Engineer: The target is DNA-deoxyinosine glycosylase: MEYVAHEFAPVWNRDSRVLVLGTFPSVKSREQGFYYGHPRNRFWKVTAALLKCRVPETVEEKKKMLLEGHIAVWDVIESCEIEGSSDSSIRNVKANDIGGLLEKSAVKAVFANGDKAYQLYCRYCREQAGMDIVKLPSTSPANAAWQLEDLTRAWRVMEKYL

The starting design is a 71-residue minibinder: QTLEERAEELLDRMIDAFEAAVRAGRNPASSSSRGSALYAEVARRMLKNGDNEDEYDKAKELVLEWLKENQ

The predicted pose of the binder on its target:
Amino acid sequence: MEYVAHEFAPVWNRDSRVLVLGTFPSVKSREQGFYYGHPRNRFWKVTAALLKCRVPETVEEKKKMLLEGHIAVWDVIESCEIEGSSDSSIRNVKANDIGGLLEKSAVKAVFANGDKAYQLYCRYCREQAGMDIVKLPSTSPANAAWQLEDLTRAWRVMEKYL
Amino acid sequence: QTLEERAEELLDRMIDAFEAAVRAGRNPASSSSRGSALYAEVARRMLKNGDNEDEYDKAKELVLEWLKENQ
């Protein structure tokens, strides 16, 4: 068991219209200090397709795309104990203050990137945040049942808020 | 080509086979489609833990070890 803490800021501003939540940054994301850092994660391709722009490559390009596209990004977990990056071993969860972000922004809809983020939001955040969450298929490269085109199609449900 | 690069290529082909099995309505963890214990274990991990992108790298480690043993 090791203690891990979320060490970088959410991406959001007052004009953000949707919020996308993961569980906690992956090893690759923590090494890079930014969201969805694994080179095979499809989040950037999916969101770029939704926003009809080029796939961003640098952290600065990624932040710019998200903010101009009105997509906020954060994770459910602020800190927890975990064994070997196993989601099933997660315990002693401290959740991020999602309600605080919602109060300061124009977010009208919250989306979970994957089932685990959905479950954790419902358990730790829904009551305080005061907003339901919609589950989306995970952009993880290990979510092998979902091809990029199918992911993008499923993720288009957020377009009505953008 | 490094052994790690070969592991990524093999894993990506296993993922393609996994996707094909799911689209065909078959259980991707079944050894009947490929007959490989490695493939079955990778498919099992992705069925259970696919939301976690760290699982890709864990699966790559399994493939890498298999390649070392079968060179």

How does it sit?

Analyst: Every structure and binding effect here comes from computation, not measurement. The binder's first helix lies against target Arg40, Ala144 and Ala145. A loop and the start of its third helix, from Gly50 to Lys58, meet a largely polar surface that includes target Ser26, His38, Ser85 and Ser140.

Engineer: Take glutamate 19 to arginine with glutamate 53 to aspartate. Glu19 touches target Ala144 and Gln147, while Glu53 hydrogen-bonds to target Ser26, Asn41 and Ser140.

Analyst: The pair is predicted to strengthen binding and becomes the current lead. Arg19 bonds to the backbone of target Ala144, despite lying near target Arg42. The shorter Asp53 adds a side-chain bond to target Ser140. Either edit could be responsible.

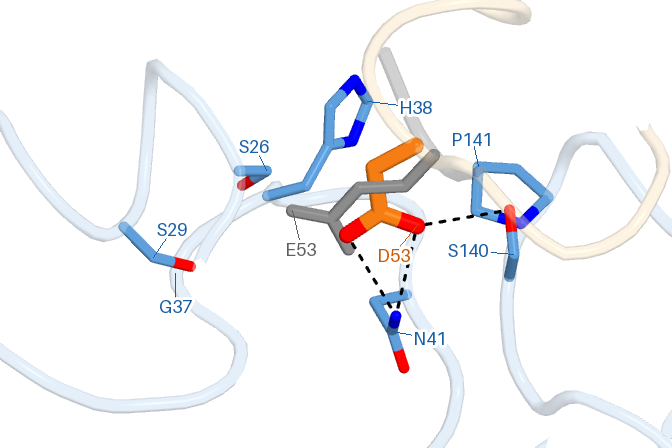
Glutamate 53 to aspartate, old side chain gray and new orange, with target residues including Ser26, Asn41 and Ser140 in blue. The close-ups each come from a single predicted structure, whose polar contacts are dashed; some don't hold up in repeat predictions, and the text doesn't count them.

Engineer: What about asparagine 52 to threonine? This loop residue bonds to target Asp87 and the Ser85 backbone.

Analyst: That is predicted to weaken binding, so the current lead stays. Thr52 makes a backbone bond to target Ser140, but its shorter, branched side chain probably cannot bridge the amide's two partners.

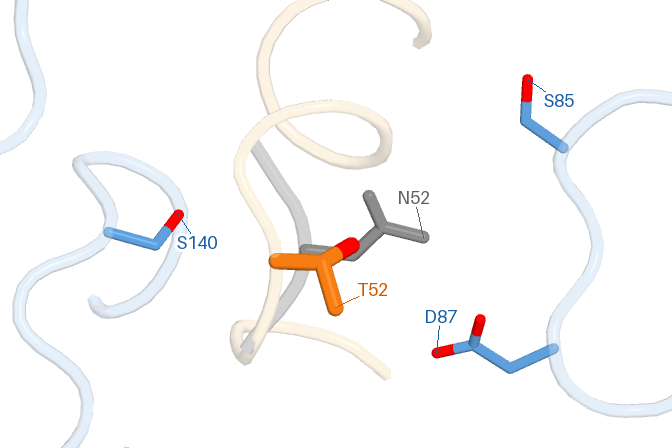
Asparagine 52 to threonine, with target Ser85, Asp87 and Ser140.

Engineer: And arginine 19 to tryptophan? Arg19 bonds to target Ala144 and rests against Gln147.

Analyst: Predicted binding weakens. Trp19 bonds to the backbone of target Ala142 instead, and binder Phe18 and Arg23 lose contacts. The bulky ring may unsettle its neighbours.

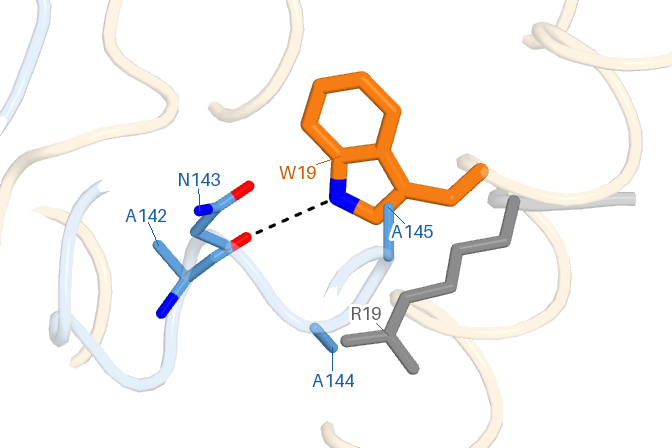
Arginine 19 to tryptophan near target Ala142 and Ala145, with the old binder overlaid on the new pose.

Engineer: Consider arginine 19 to leucine with tyrosine 56 to valine. Arg19 holds target Ala144; Tyr56 lies against target His38, Arg40 and Pro141, bonding to Arg40.

Analyst: This candidate is predicted to weaken binding. Leu19 touches target Ala145 and Gln147, and Val56 touches target Pro141 and Ala142. Neither side chain can hydrogen-bond, and either loss could matter.

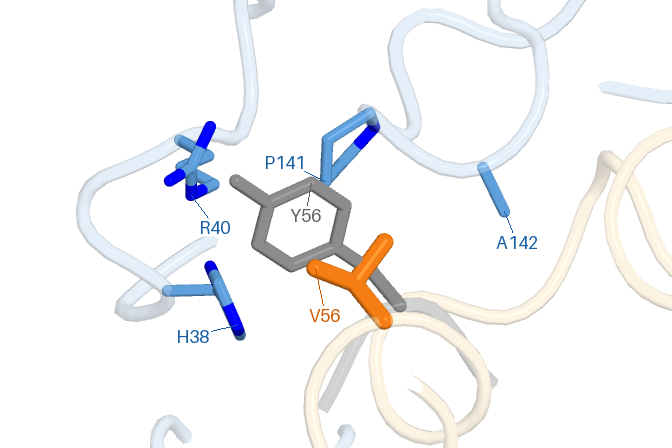
Tyrosine 56 to valine, with target His38, Arg40, Pro141 and Ala142.

Engineer: How does glutamate 55 to lysine fare? In the third helix, Glu55 only grazes target Ser85, Ser86 and Ala142.

Analyst: It is predicted to weaken binding greatly. Lys55 just brushes target Asp87 and Ala142. Charge reversal may play a part, but the contacts do not explain the drop.

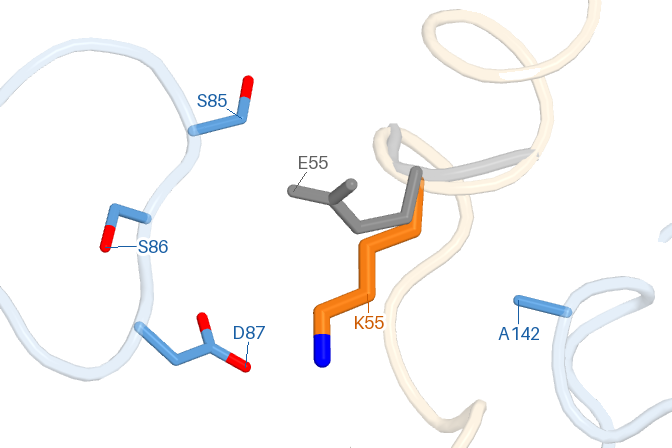
Glutamate 55 to lysine, with target Ser85, Ser86, Asp87 and Ala142.

Engineer: What of isoleucine 15 to lysine with arginine 19 to lysine? Both existing residues contact target Ala144.

Analyst: Together they are predicted to weaken binding. Lys15 adds a bond to the backbone of target Pro141, but Lys19 loses the Ala144 bond. Positive charge alone may not replace arginine, though the edits cannot be separated.

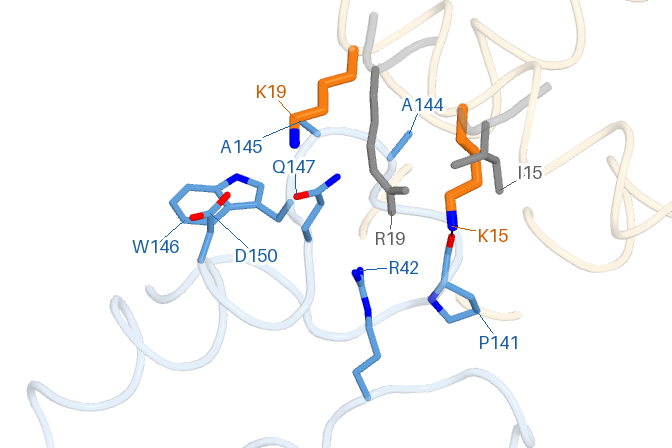
Isoleucine 15 to lysine and arginine 19 to lysine, near target Pro141, Ala144 and Gln147.

Engineer: Take phenylalanine 18 to valine with lysine 58 to tyrosine. Phe18 covers target Ala144 and Ala145; Lys58 bonds to the backbone of target Gly84.

Analyst: Predicted binding is about the same, and neither edit is kept. Val18 retains target Ala144, while Tyr58 leans on target Ser85. Both edits may be tolerated, or their effects may cancel.

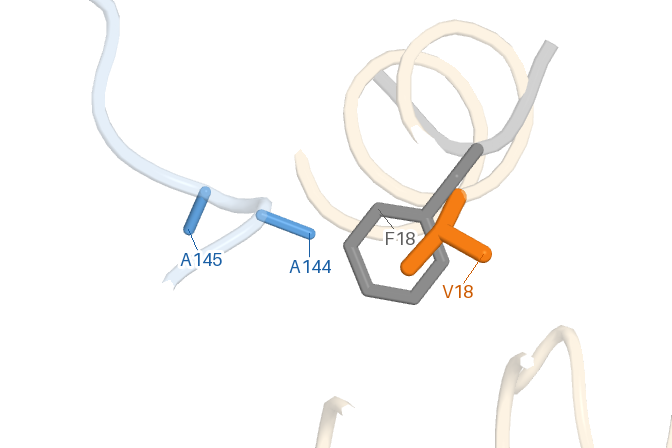
Phenylalanine 18 to valine, with target Ala144 and Ala145.

Engineer: And aspartate 51 to tyrosine? From the loop, Asp51 bonds to the backbones of target Asp115 and Lys116.

Analyst: The edit is predicted to weaken binding. Tyr51 contacts target Ser140 and Ala142 instead. A small carboxylate suits the exposed backbone amides at a helix start, which the ring probably cannot satisfy.

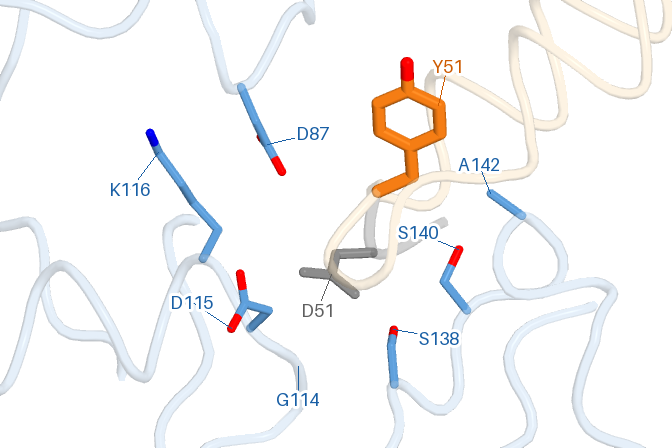
Aspartate 51 to tyrosine, near target Asp115, Lys116, Ser140 and Ala142.

Engineer: What about asparagine 52 to serine with aspartate 53 to asparagine? Asn52 bonds to target Ser85 and Asp87, and Asp53 to target Asn41 and Ser140.

Analyst: Binding is predicted to weaken sharply. The binder shifts, Ser52 makes only glancing contact, and Asn53 bonds to target Asn113 and Ser138. Lost reach, lost charge or both may disrupt the polar network.

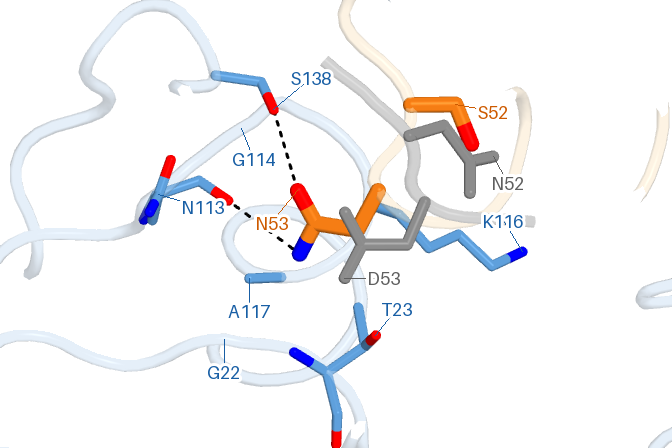
Asparagine 52 to serine and aspartate 53 to asparagine near target Asn113, Lys116 and Ser138, with the old binder overlaid on the new pose.

Engineer: Consider glutamate 8 to isoleucine with aspartate 54 to methionine. Glu8 skims target Arg40; Asp54 touches target Ser26 and Ser85 and bonds to the Val27 backbone.

Analyst: These are predicted to weaken binding. The pose moves, with Ile8 grazing target His38 and Met54 against target Thr23, Phe24 and Ile90. That hydrophobic contact apparently does not repay what is lost.

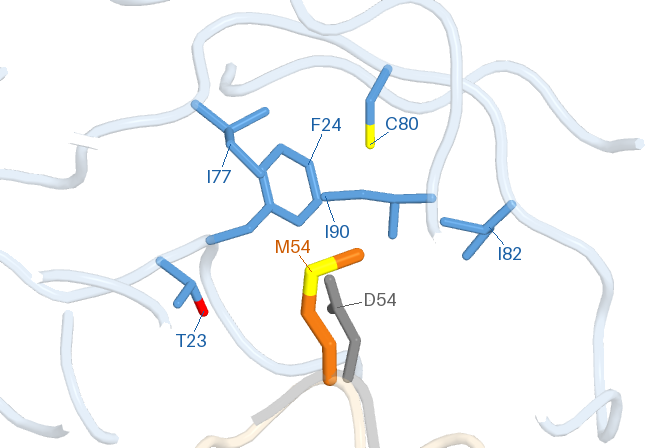
Aspartate 54 to methionine near target Thr23, Phe24 and Ile90, with the old binder overlaid on the new pose.

Engineer: How about aspartate 53 to threonine with tyrosine 56 to methionine? Both existing residues touch target His38, and they bond to target Asn41 and Arg40 respectively.

Analyst: This is predicted to weaken binding severely. No reliable placement emerges, so the new contacts are unknown. Removing two well-connected side chains may leave the third helix unanchored.

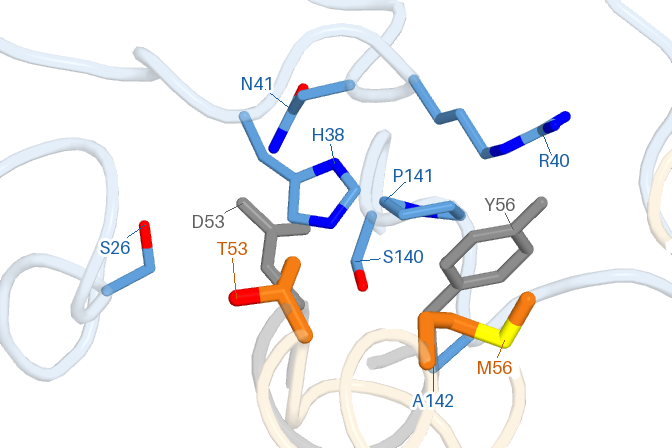
Aspartate 53 to threonine and tyrosine 56 to methionine, with target His38, Arg40 and Asn41.

Engineer: Take glycine 50 to leucine with aspartate 57 to glutamate. Gly50 shares a backbone bond with target Asn143; Asp57 forms a salt bridge with target Lys28 and bonds to His38.

Analyst: Little changes in predicted binding, so the current lead stands. Leu50 preserves the backbone bond, which seems not to need glycine. Glu57 still touches both target partners, though without the salt bridge.

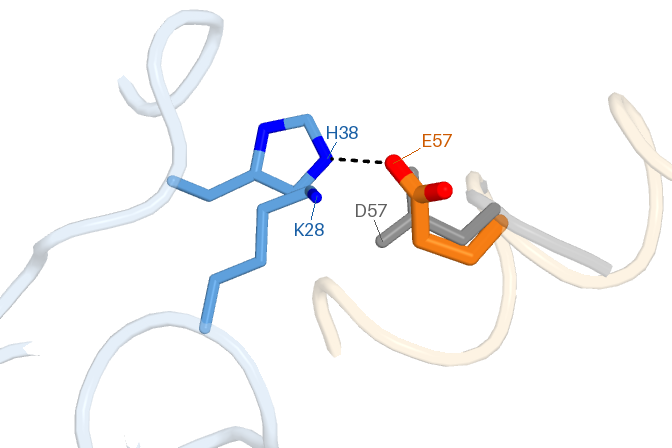
Aspartate 57 to glutamate, with target Lys28 and His38.

Engineer: And phenylalanine 18 to isoleucine? The ring sits over target Ala144 and Ala145.

Analyst: It is predicted to strengthen binding, and this candidate becomes the current lead. Ile18 contacts only target Ala144. A compact hydrophobic side chain may fit there more easily, but the contacts alone do not explain the gain.

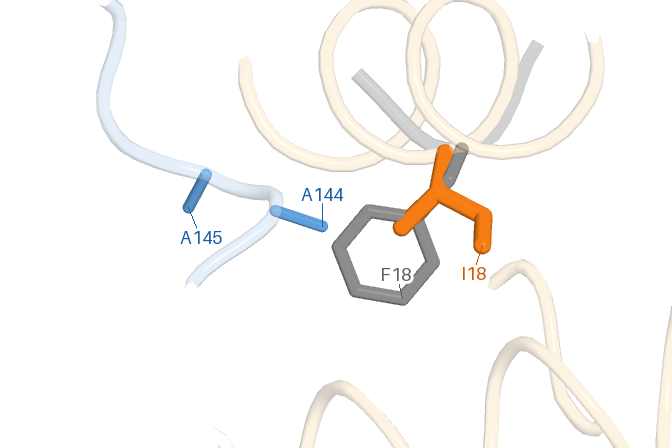
Phenylalanine 18 to isoleucine, with target Ala144 and Ala145.

Engineer: What of glycine 50 to proline with leucine 62 to glycine? Gly50 bonds through its backbone to target Ser140 and Asn143; Leu62 has no lasting target contact.

Analyst: Predicted binding holds roughly level, and neither edit carries forward. Pro50 keeps both bonds and rests on target Asn143, again suggesting that the backbone does the work. Gly62 stays unengaged.

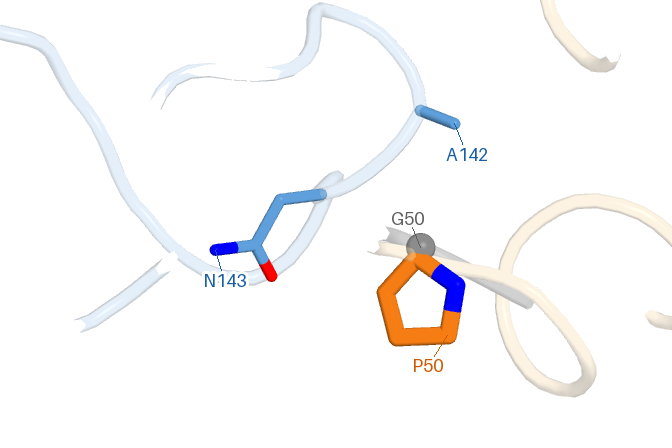
Glycine 50 to proline, with target Ala142 and Asn143.

Engineer: Consider arginine 19 to glutamate, the starting residue. Arg19 now bonds to target Ala144 and touches Ala145 and Gln147.

Analyst: Reverting is predicted to weaken binding. Glu19 lacks the Ala144 bond and sits near the like charge of target Asp150, while binder Arg23 loses its bond to target Gln147. This single edit supports a contribution from arginine itself.

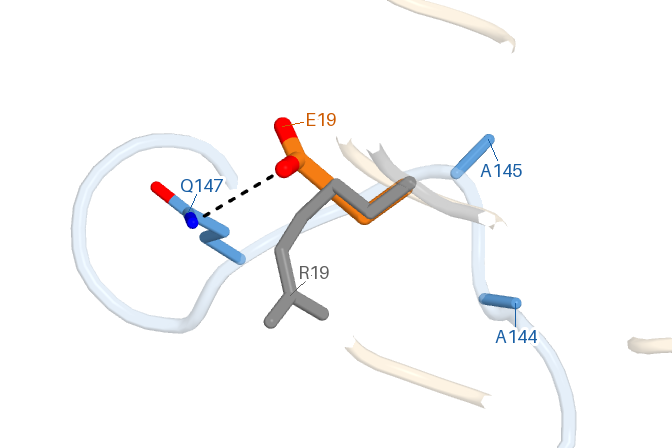
Arginine 19 to glutamate, with target Ala144, Ala145 and Gln147.

Engineer: How does methionine 46 to tyrosine fare? From the second helix, Met46 touches target Ala142 and Ala144.

Analyst: Binding is predicted to weaken. Tyr46 keeps only target Ala142, perhaps because a rigid ring follows this surface less well than flexible methionine.

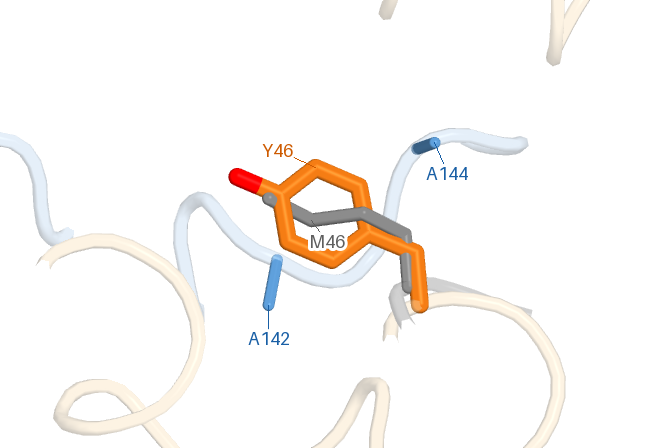
Methionine 46 to tyrosine, with target Ala142 and Ala144.

Engineer: And arginine 19 to lysine with tyrosine 56 to proline? The existing residues bond to target Ala144 and Arg40 respectively.

Analyst: The combination is predicted to weaken binding greatly. Both bonds vanish, and Lys19 lies near the positive target Arg42. Pro56 still touches target His38 and Pro141 but may distort its own helix.

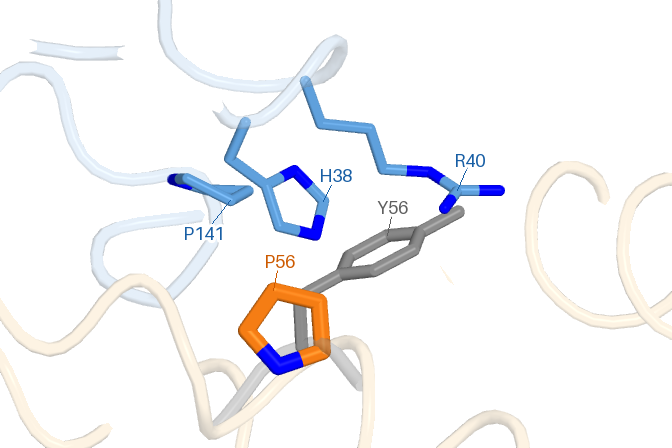
Tyrosine 56 to proline, with target His38, Arg40 and Pro141.

Engineer: Take aspartate 51 to proline with tyrosine 56 to glutamine. Asp51 holds target Asp115 and Lys116; Tyr56 meets target His38, Arg40 and Pro141.

Analyst: Predicted binding weakens steeply, with no dependable pose to inspect. Losing both the loop's carboxylate and the helix's ring is a plausible cause.

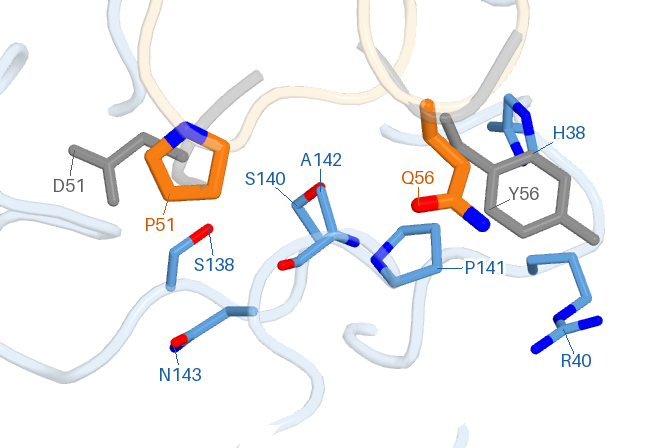
Aspartate 51 to proline and tyrosine 56 to glutamine, with target His38, Arg40, Ser138 and Pro141.

Engineer: What about glutamate 8 to serine with aspartate 53 to glycine? Glu8 now forms a salt bridge with target Arg40; Asp53 nestles among target Ser26, His38, Asn41 and Ser140.

Analyst: They are predicted to weaken binding by a wide margin. Ser8 makes no consistent contact, and Gly53 hardly reaches the target. Losing the salt bridge, the hydrogen bonds or both probably accounts for it.

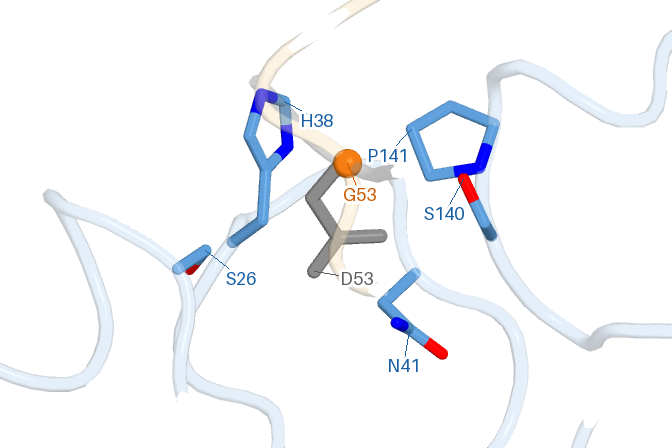
Aspartate 53 to glycine, with target Ser26, His38, Asn41 and Ser140.

Engineer: Which design comes out best?

Analyst: The one carrying glutamate 19 to arginine, glutamate 53 to aspartate and phenylalanine 18 to isoleucine: QTLEERAEELLDRMIDAIRAAVRAGRNPASSSSRGSALYAEVARRMLKNGDNDDEYDKAKELVLEWLKENQ

It is predicted to bind far more strongly than the starting design, with a confidently modelled interface.

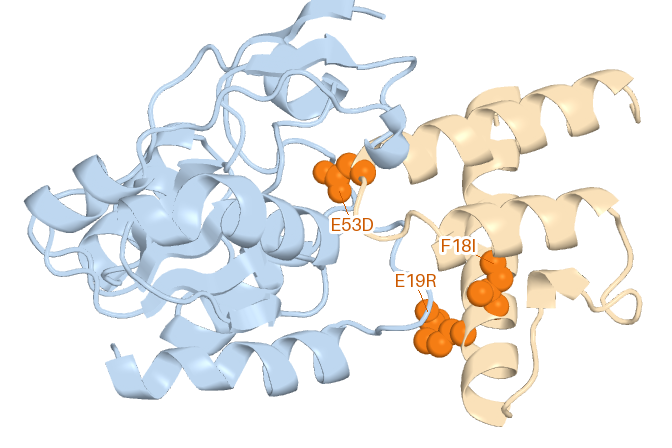
The final complex, target pale blue and binder pale orange, with changed side chains as orange spheres.

Engineer: What does this target want from a binder?

Analyst: The predictions favor short polar side chains in the binder's loop and third helix: Asp51 for the target's Asp115 and Lys116 backbones, Asn52 for its Ser85 and Asp87, Asp53 for its Asn41 and Ser140, and Asp54 for its Val27. Binder Tyr56 adds a ring and a hydrogen bond at target Arg40. The evidence for positions 53, 54 and 56 comes only from paired edits.

Around target Ala144, they favor binder Ile18 and Met46 over aromatic rings, and Arg19 to reach the backbone. Binder positions 50 and 57 appear more forgiving. They disfavor lysine at 55, replacing Arg19 or Tyr56, and trading the short polar residues for hydrophobic bulk, even when new contacts appear.